The target is a Transposase IS200-like domain-containing protein from Alteromonadales.

Target sequence: MEVRVSSHGLYRLQYHVVWVTKYRRRILKPFVVEYLRKVLPKLLRSMPGVTIERMGFDNDHMHMLMVIPPKYSIAEVMGKLKAQSASNMRKTFKWLGKVYWNENIVWSPGYFVSSVGLDEHTIRNYVEHQGRKDSDQLRMEL

Starting minibinder sequence: MEELFERVKKAVEMADEGKIEEALRELNELLKKYKEMVRNGEGSPEELRKFRNKIYYYAAVLIDEGMEKLGWKNADDFLLVQ

Predicted starting complex, target first:
């Protein structure tokens, strides 16, 4: 009991999450980003305790700093949030139908998740500004 | 830092050649290096952020390719980071 409680308290339950758009299509334009910043927190109402503390966007991927309580599996949270956001995006932005040949997809099925530890301060400070500092990440690669 | 970014570039090139698992293993080694550098106070916060973000982005891309091309069933089967 002590070890489990201490583990929960020490771990903070924070994750850096990366989603990539299907086929790496550059669909995350400013107005799409503005929409997602409003919608993603609302979608979390169905998963009490799951929060998004920071969001960062580039043209073909996004970063989120999330709190995910241990009662949820990471895969469950990712699957629900991806499915619901993709559905909402396709209803709102009909041009996505042409981009994806009317398939009901927006996000690639894969994702990357890393627990936040010793670099927590660095992650929190930079995730919010990801898209602004790296306006064209592919062109800026070394 | 240029050397580390070159290693990221080479990992991406391995994946373009179909060596997806090999590329992910290299990205995992680079992520371990990133965490070590953060712990030791090496490098600037700006350069570390760029390095981490490239690793994270390409890890997500390669996991997706593994699911598509190699029949991987779950993204969680290839967790690069503890």
């Amino acid at each position: 009991m002590e070890v489990r409680v201490s583990s929960h308290g020490l771990y903070r339950l924070q994750y850096h999450v990366v989603w990539v758009t299907k086929y790496r299509r550059r669909i995350l334009k400013p107005f799409v980003v503005e929409y997602l910043r409003k919608v993603l927190p609302k979608l979390l109402r169905s998963m009490p305790g799951v929060t998004i503390e920071r969001m960062g966007f580039d043209n073909d991927h996004m970063h989120m700093l999330m709190v995910i309580p241990p009662k949820y599996s990471i895969a469950e949270v990712m699957g629900k949030l991806k499915a619901q956001s993709a559905s909402n995006m396709r209803k709102t932005f009909k041009w996505l139908g042409k981009v994806y040949w009317n398939e009901n997809i927006v996000w690639s099925p894969g994702y990357f998740v890393s627990s936040v530890g010793l670099d927590e301060h660095t992650i929190r400070n930079y995730v919010e500004h990801q898209g602004r500092k790296d306006s064209d990440q592919l062109r800026m690669e070394l | 830092m240029e050397e580390l970014f070159e290693r990221v570039k080479k990992a991406v090139e391995m994946a373009d050649e179909g060596k997806i698992e090999e590329a992910l293993r290299e990205l995992n080694e680079l992520l371990k290096k990133y965490k070590e550098m953060v712990r030791n106070g090496e490098g600037s916060p700006e350069e570390l952020r760029k390095f981490r973000n490239k690793i994270y982005y390409y890890a997500a891309v390669l996991i997706d390719e593994g699911m598509e091309k190699l029949g991987w069933k779950n993204a969680d089967d290839f967790l690069l980071v503890q």

All structures and outcomes described here are a model's predictions, plausible but not checked by experiment.

Round 1 made the substitution A60W in the binder's third helix, where Ala60 rested against the target's Val18. It was predicted to impair binding severely, and the variant could not be placed on the target with confidence. A space that suited a methyl group probably had no room for tryptophan's double ring.

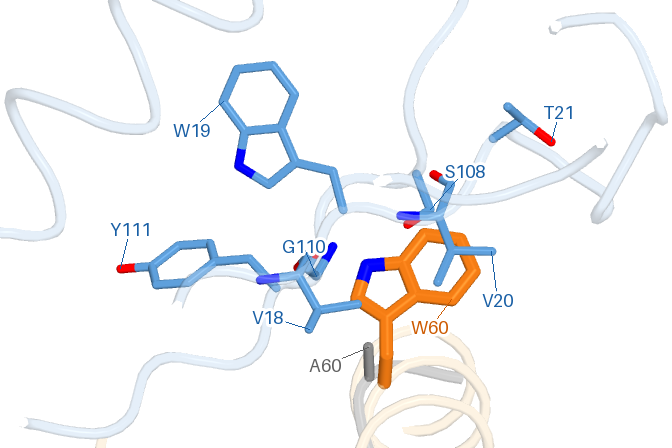
A60W laid onto the earlier design's pose, with the old side chain in gray, the new one in orange and target residues, including Val18, Val20 and Tyr111, in blue. These views use one predicted model apiece and draw its polar contacts as dashes; the description keeps to bonds found in a majority of the models.

Round 2 returned to the starting design with R52F, replacing a third-helix arginine that lay against the target's His16. The variant scored far below the start. No reliable binding arrangement emerged, which suggests that a rigid, nonpolar ring could not stand in for arginine's flexible stem and charged tip.

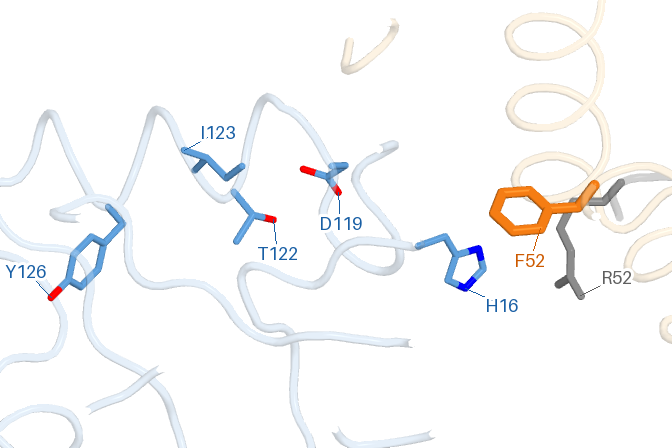
R52F near target residues His16, Asp119, Ile123 and Tyr126.

Round 3 tried R49M/Y57H on the same helix. Binder Arg49 had no consistent partner, while Tyr57 touched the target's Val20, Arg24, Asp60 and His61 and hydrogen-bonded to that aspartate. The pair was predicted to impair binding greatly, and the binder's placement became uncertain. Histidine may have been too short to span tyrosine's partners, though the two substitutions were not tested apart.

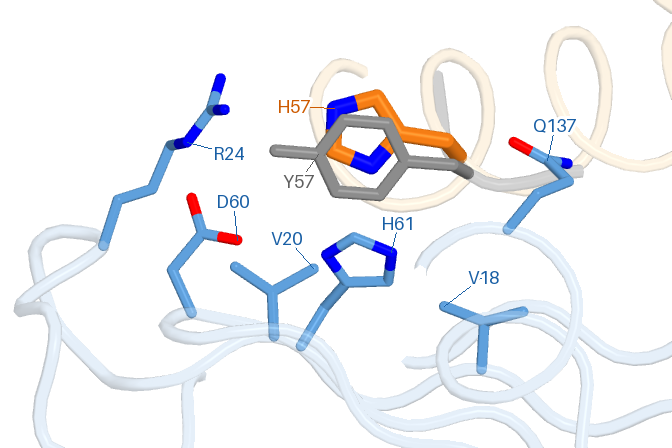
Y57H among target residues Val20, Arg24, Asp60 and His61.

Round 4 introduced P45L near the beginning of the third helix, where the proline touched the target's Tyr126. This scored far above the start and became the best design so far. The binder shifted, setting Leu45 against target Asp134 and Leu138. Binder Arg49 now met target Glu141, and binder Arg52 and Asp64 hydrogen-bonded to the target backbone at Glu141 and Gly110, respectively, while binder Val38 left target Asp119. Leucine reaches farther than proline and offers more nonpolar surface, which probably helped seat the target's C-terminal segment along the helix. One substitution can thus rearrange contacts well beyond its own position.

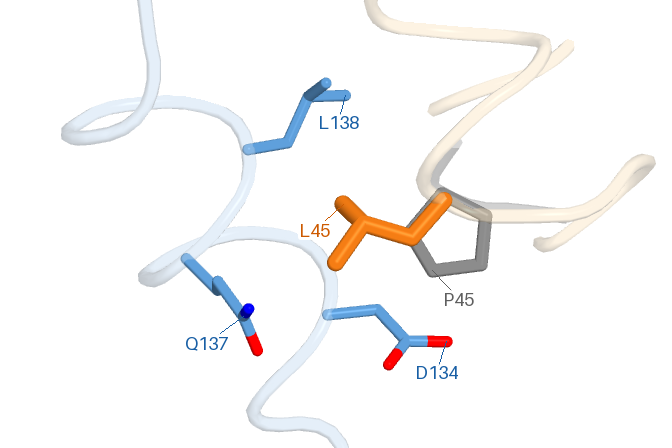
P45L, with the old binder laid onto the new pose, beside target Asp134, Gln137 and Leu138.

With P45L carried forward, round 5 added K35H/G41W/L45R/Y56W. Binder Lys35, in the second helix, and Gly41, in the following loop, only grazed target Asp119 and Arg132, respectively. Leu45 sat on target Asp134 and Leu138, and Tyr56 covered the target's strand residues His16, Val18, Phe112 and Ser114, hydrogen-bonding to the serine. The set was predicted to impair binding heavily and gave no dependable complex. A charge beside target Leu138 or an oversized ring at position 56 could each have been responsible.

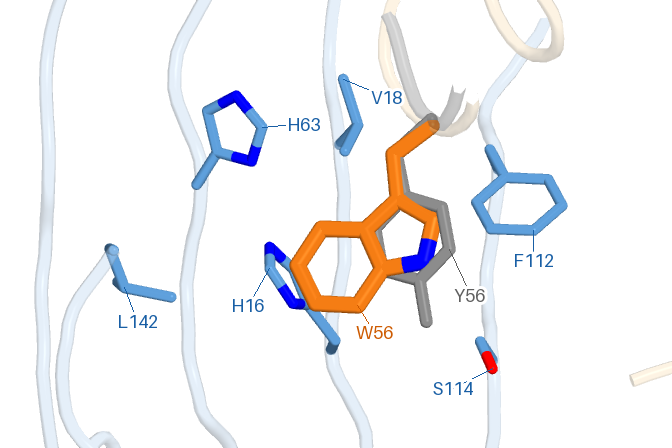
Y56W laid onto the earlier design's pose, facing target His16, Val18, Phe112 and Ser114.

Round 6 tested R49K/L80V. Binder Arg49 lay along target Glu141 and Leu142 and bonded to the latter's backbone, and Leu80, in the binder's tail loop, touched target Phe112. The result scored far below the best design so far. Val80 still reached that phenylalanine, but Lys49 held no lasting contact, and the shifted binder lost its links from Asp64 to target Gly110 and from Gln82 to target Ser114. Lysine keeps arginine's charge but lacks its broad hydrogen-bonding head, which may have mattered here.

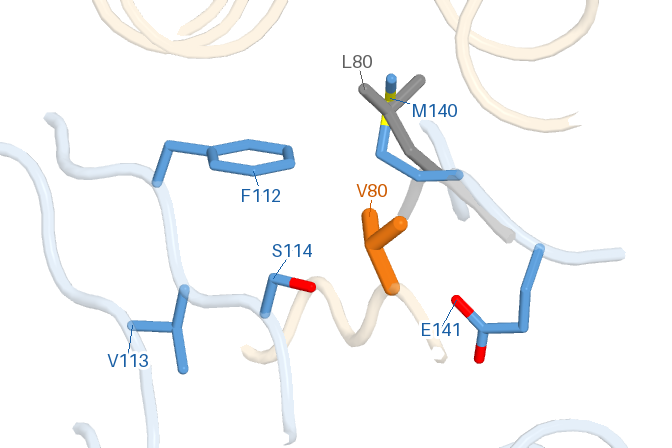
L80V, with the old binder laid onto the new pose, near target Phe112, Val113 and Ser114.

Round 7 made N53D/Y56F/M67Q/L79V. Binder Asn53 touched target His63, Tyr56 covered the patch around target Phe112, Met67 met target Pro109, and Leu79 had no regular partner. Together the substitutions were predicted to impair binding sharply. Phe56 and Gln67 kept the old packing and Val79 found target Val113, but Asp53 lost its contact and binder Ala60 slid off target Val18. Binder Asp64 traded its bond to target Gly110 for one to Ser108 and a salt bridge with Lys22. The gains apparently did not offset the disturbance along the helix, although no single substitution can be blamed.

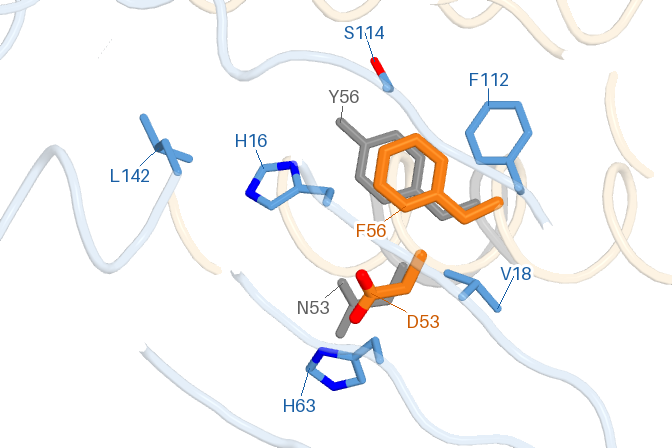
Y56F and N53D with target His16, Val18, His63, Phe112 and Ser114.

In round 8, L62G/M67L changed two third-helix residues: Leu62, which made no sustained contact with the target, and Met67, which leaned on target Pro109. The variant scored far below the best design so far, and its position on the target was unresolved. Glycine tends to destabilize helices and leaves a gap where leucine stood, so the binder's own fold may have suffered. The effect of M67L alone remained unknown.

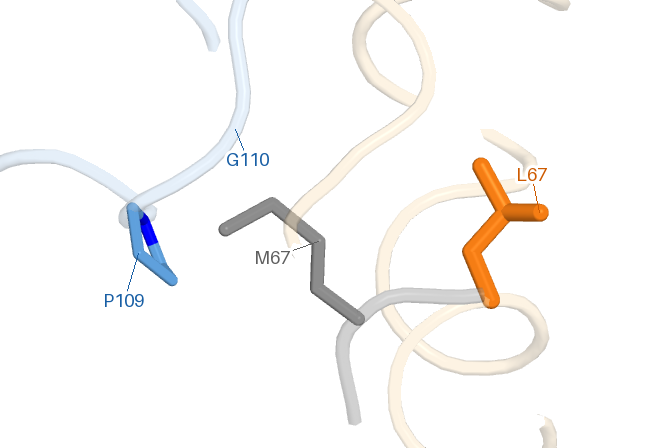
M67L laid onto the earlier design's pose, next to target Pro109 and Gly110.

Round 9 enlarged two nonpolar side chains with A59I/V61L. Binder Ala59 had faced target Phe112, and Val61 had faced target Val20 and Arg24. The change was predicted to impair binding. Both new residues kept those partners, but the binder moved, gaining contacts with target Ser108, Glu120 and Met140 while its Gln82 let go of target Ser114. The extra bulk may have nudged the helix out of a closer fit.

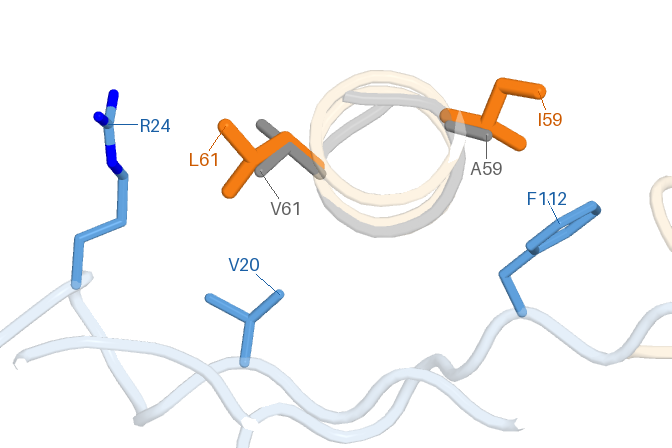
V61L and A59I against target Val20, Arg24 and Phe112.

Round 10 tested Y56E alone, removing the ring that covered target His16, Val18, Phe112 and Ser114. Predicted binding was essentially unchanged, and the substitution was not kept. Glu56 touched only target His16 and Phe112, with no hydrogen bond to the serine. As the binder shifted, its Leu31 reached target Phe112, perhaps compensating. Despite its many contacts, the tyrosine seemed replaceable.

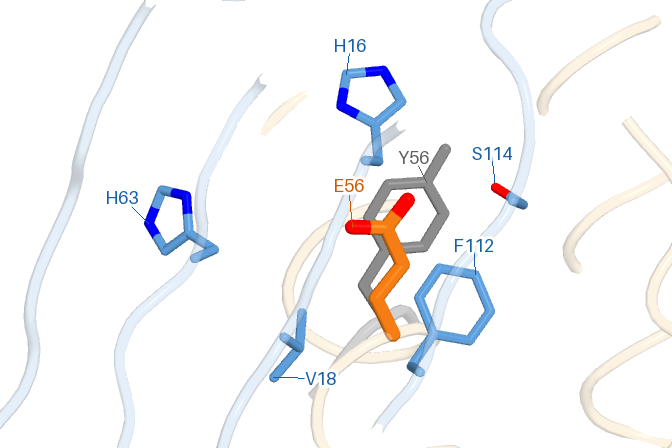
Y56E beside target His16, Val18, Phe112 and Ser114.

Round 11 altered the third helix's binding face with N53Q/Y57Q/A60Y/D64Q. In order, the old residues touched the target at His63, at the patch around Asp60, at Val18 and Phe112, and at the loop from Ser108 to Gly110. This design scored below the best design so far. It docked differently, with Gln53 on target His16, Gln57 bonded to target His61, and Gln64 on target Val20. Tyr60 spread across target Val18, Val20, Tyr111 and Phe112. As in round 1, a large ring at position 60 seemed hard to fit into the original arrangement, though here other substitutions accompanied it.

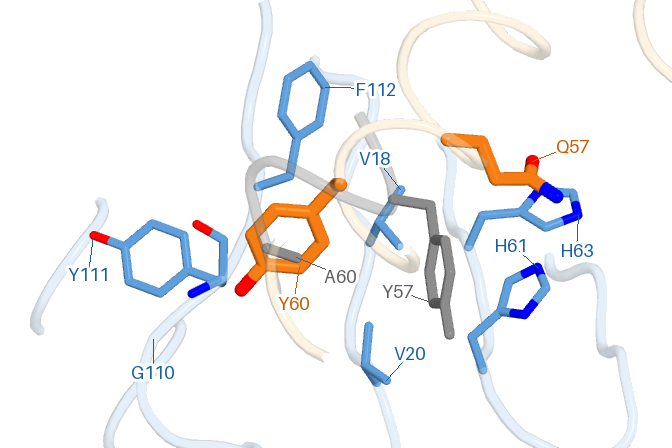
Y57Q and A60Y with target Val18, Val20, His61, Tyr111 and Phe112.

Round 12 made R52V. By now binder Arg52 both lay on target His16 and hydrogen-bonded to the target backbone at Leu138 and Glu141. A large impairment of binding was predicted. Val52 merely brushed target Glu141, and the displaced helix lost its contacts from Asn53 to target His63 and from Tyr56 to target Ser114. Taken with R52F, this suggested that the position needs a long side chain able to donate hydrogen bonds, since neither a small nor a large nonpolar group served.

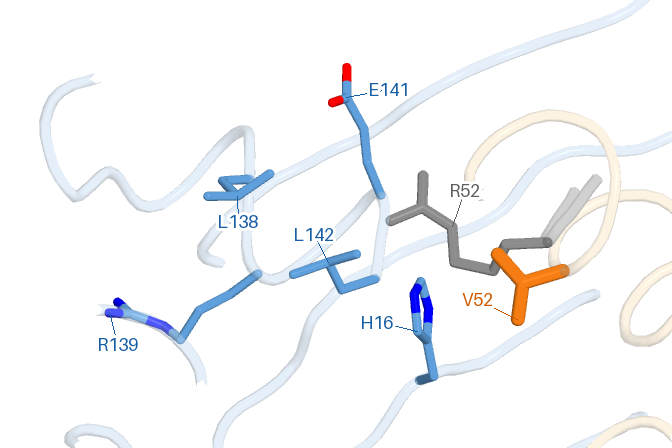
R52V near target His16, Leu138 and Glu141.

Round 13 changed the neighboring residue with N53L, where asparagine had touched target His63. It scored below the best design so far. Leu53 kept that contact, but the binder shifted: its Leu45 met target Tyr126 and Val127, and its Tyr56 lost the bond to target Ser114. A compact, neutral amide may suit the space beside the histidine better than a branched hydrocarbon.

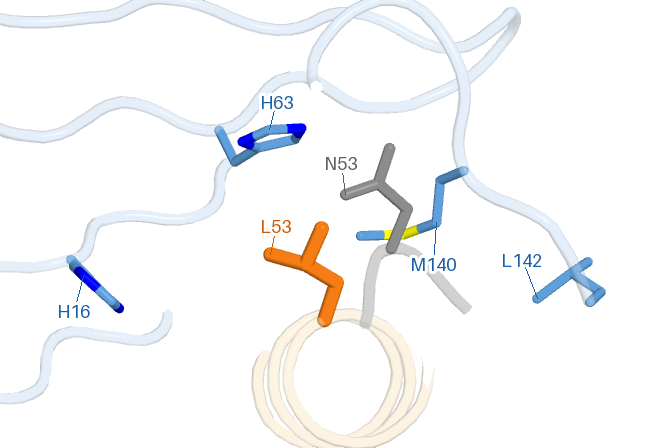
N53L with target His16, His63, Met140 and Leu142.

Round 14 tried V61Y/Q82E. Binder Val61 sat against target Val20 and Arg24, and the terminal Gln82 hydrogen-bonded to target Ser114 and to the backbone of Val113 and Ser115. The pair was predicted to impair binding severely. In the shifted complex, Tyr61 retained only the arginine and Glu82 came away from the target. Glutamate lacks glutamine's hydrogen-bond donor, and tyrosine may have crowded the helix, so either could have contributed.

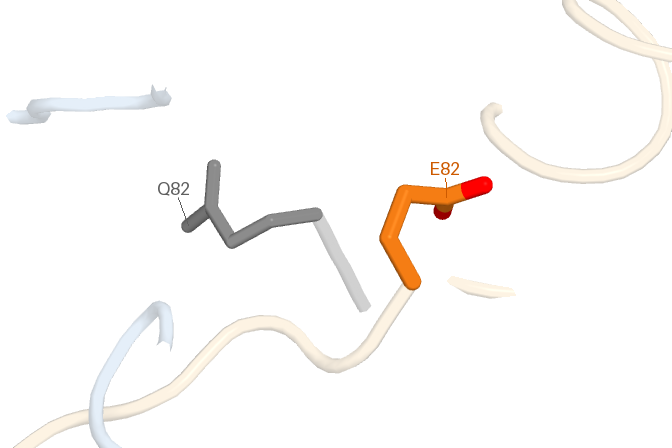
Q82E, with the old binder laid onto the new pose and no target residue near enough to be drawn.

Round 15 made two loop substitutions, G43A/A75S. Binder Gly43 had no persistent target contact, and binder Ala75 rested on target Tyr111. They were predicted to improve binding, and both joined P45L in the best design so far. Ala43 still had no partner, and Ser75 only skimmed the tyrosine. Binder Asp76 gained a bond to the backbone of the target's own Ala75, while binder Gln82 parted from target Ser114. These contacts do not readily explain the gain; replacing glycine may have stiffened its loop.

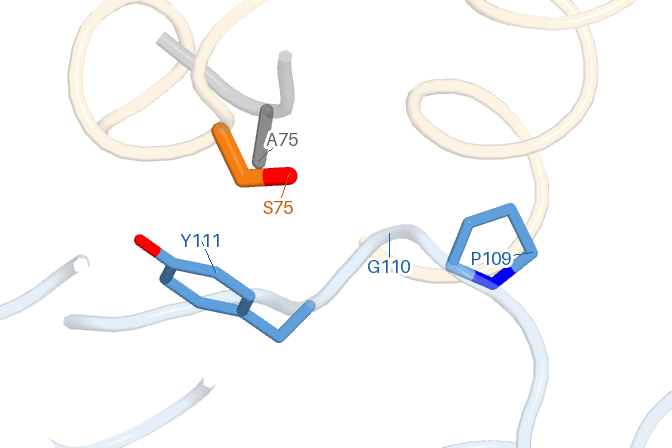
A75S next to target Pro109, Gly110 and Tyr111.

Round 16 applied L48F/R49K/A60S/D76E to that design. The old residues met the target at Leu138, at Glu141 and Leu142, at Val18, and at Ile74 and Ala75, respectively. The variant scored far below its parent. Lys49, Ser60 and Glu76 kept their partners, but Phe48 lost target Leu138, and the lysine sat near the likewise positive target Arg124. Lost nonpolar packing and charge repulsion were both plausible causes.

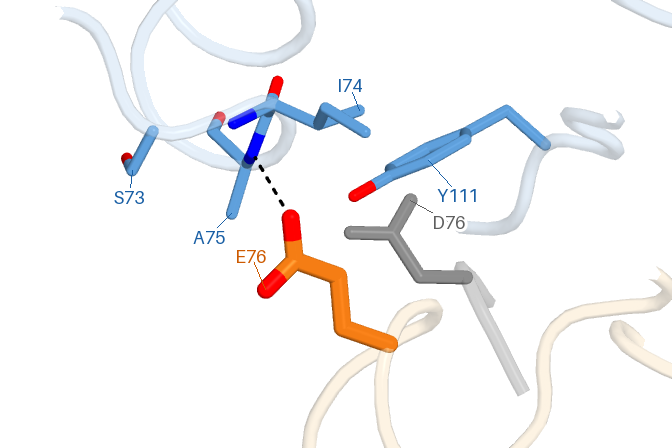
D76E near target Ser73, Ile74, Ala75 and Tyr111.

Round 17 tested L79V by itself, at a tail position that now lay against target Val113. It was predicted to impair binding. Val79 made only glancing contact with target Val113 and Ser114, and binder Asp76 lost its bond to the target backbone. The shorter side chain probably held the tail less closely against the target's strand.

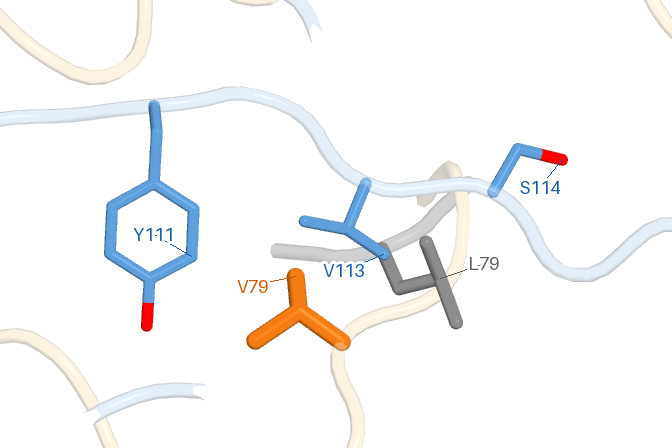
L79V alongside target Tyr111, Val113 and Ser114.

Round 18 introduced L4N/R39S/Y56F/I63Q. Binder Leu4 and Arg39, in the first and second helices, had no stable target contacts. Tyr56 touched target His16, Phe112 and Ser114, bonding to the serine, and Ile63 touched target Phe112. The combination scored above the best design so far, and all four substitutions were carried forward. Phe56 stayed on target His16 and Phe112, and Gln63 lightly touched target Gly110 and Tyr111. Elsewhere, binder Asp16 formed a salt bridge with target Arg24, Asn74 bonded to the backbone of target Tyr111, and Asp77 met target Ser114. These gains may have outweighed the loss of hydrogen bonds from binder Tyr57 and Asp76 and of packing by Leu80, but the credit cannot be assigned to one substitution.

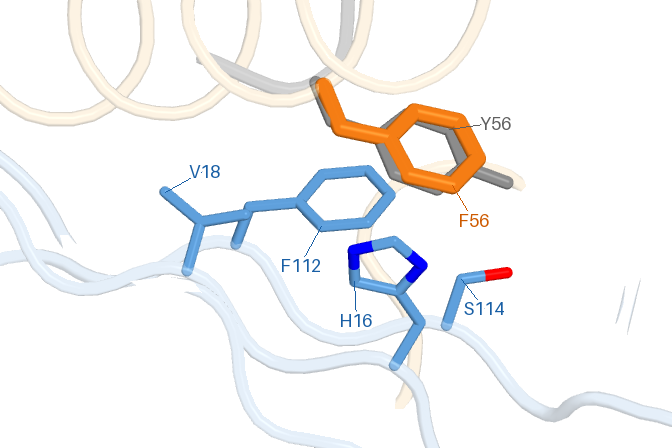
Y56F facing target His16, Val18, Phe112 and Ser114.

Round 19 made K9E/L45F/F56Y/W72F. Binder Lys9, in the first helix, and Trp72, in a loop, did not regularly touch the target; Leu45 lay on target Asp134, and Phe56 on target His16 and Phe112. The set was predicted to impair binding greatly. Tyr56 recovered target Val18 and Ser114, but Phe45 moved to target Arg124. The shifted binder lost its Asp16 salt bridge and the bonds from Arg52 to target Leu138 and from Asp64 to target Gly110. The larger ring at position 45 may have undone the seating that leucine provided, though it was not tested alone.

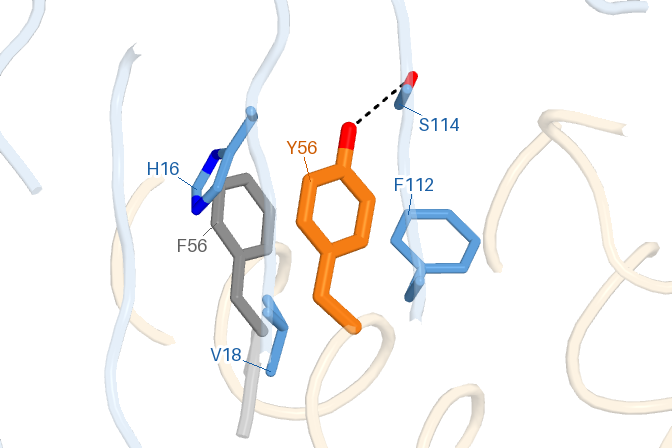
F56Y with target His16, Val18, Phe112 and Ser114.

The best design overall came from round 18. It carried L4N/R39S/G43A/P45L/Y56F/I63Q/A75S, had a confidently modelled interface, and scored far above the start in predicted binding.

Final sequence: MEENFERVKKAVEMADEGKIEEALRELNELLKKYKEMVSNGEASLEELRKFRNKIFYYAAVLQDEGMEKLGWKNSDDFLLVQ

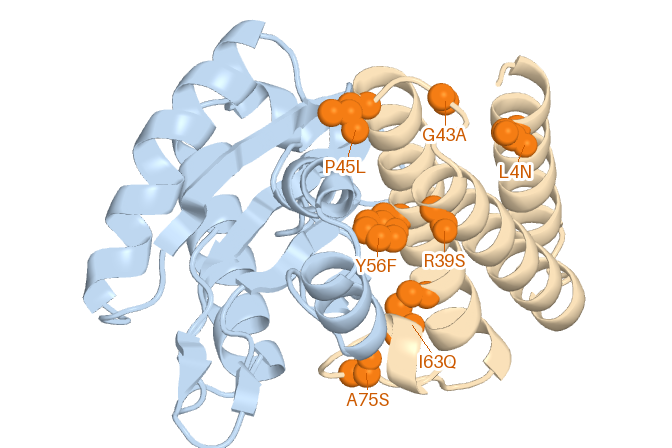
The whole final complex, with the target in pale blue, the binder in pale orange and the side chains that differ from the start as orange spheres.

For this target, the predictions favor a helix that lies across the target's strands and also holds its C-terminal segment. The clearest evidence, from single substitutions, supports leucine at binder position 45, near target Asp134, and arginine at 52, bonding to the backbone of target Leu138 and Glu141. Single substitutions also favor asparagine over leucine at 53 and leucine over valine at 79. Combined substitutions support, less directly, keeping binder Leu48, Arg49 and Tyr57, along with small nonpolar residues at 59, 60 and 61 opposite target Phe112, Val18 and Arg24. Position 56 needs no tyrosine hydroxyl, and phenylalanine serves there against target His16 and Phe112. Polar contacts complete the modelled interface, from binder Asp16 to target Arg24 and from binder Asp64, Asn74 and Asp77 to the target stretch between Ser108 and Ser115.

The predictions argue against nonpolar replacements for binder Arg52 and, more tentatively, against bulky residues at 59 to 61, arginine or phenylalanine at 45, lysine at 49, and glycine within the binding helix. They favor preserving the placement of the whole helix, since several variants gained contacts as it moved and still scored lower.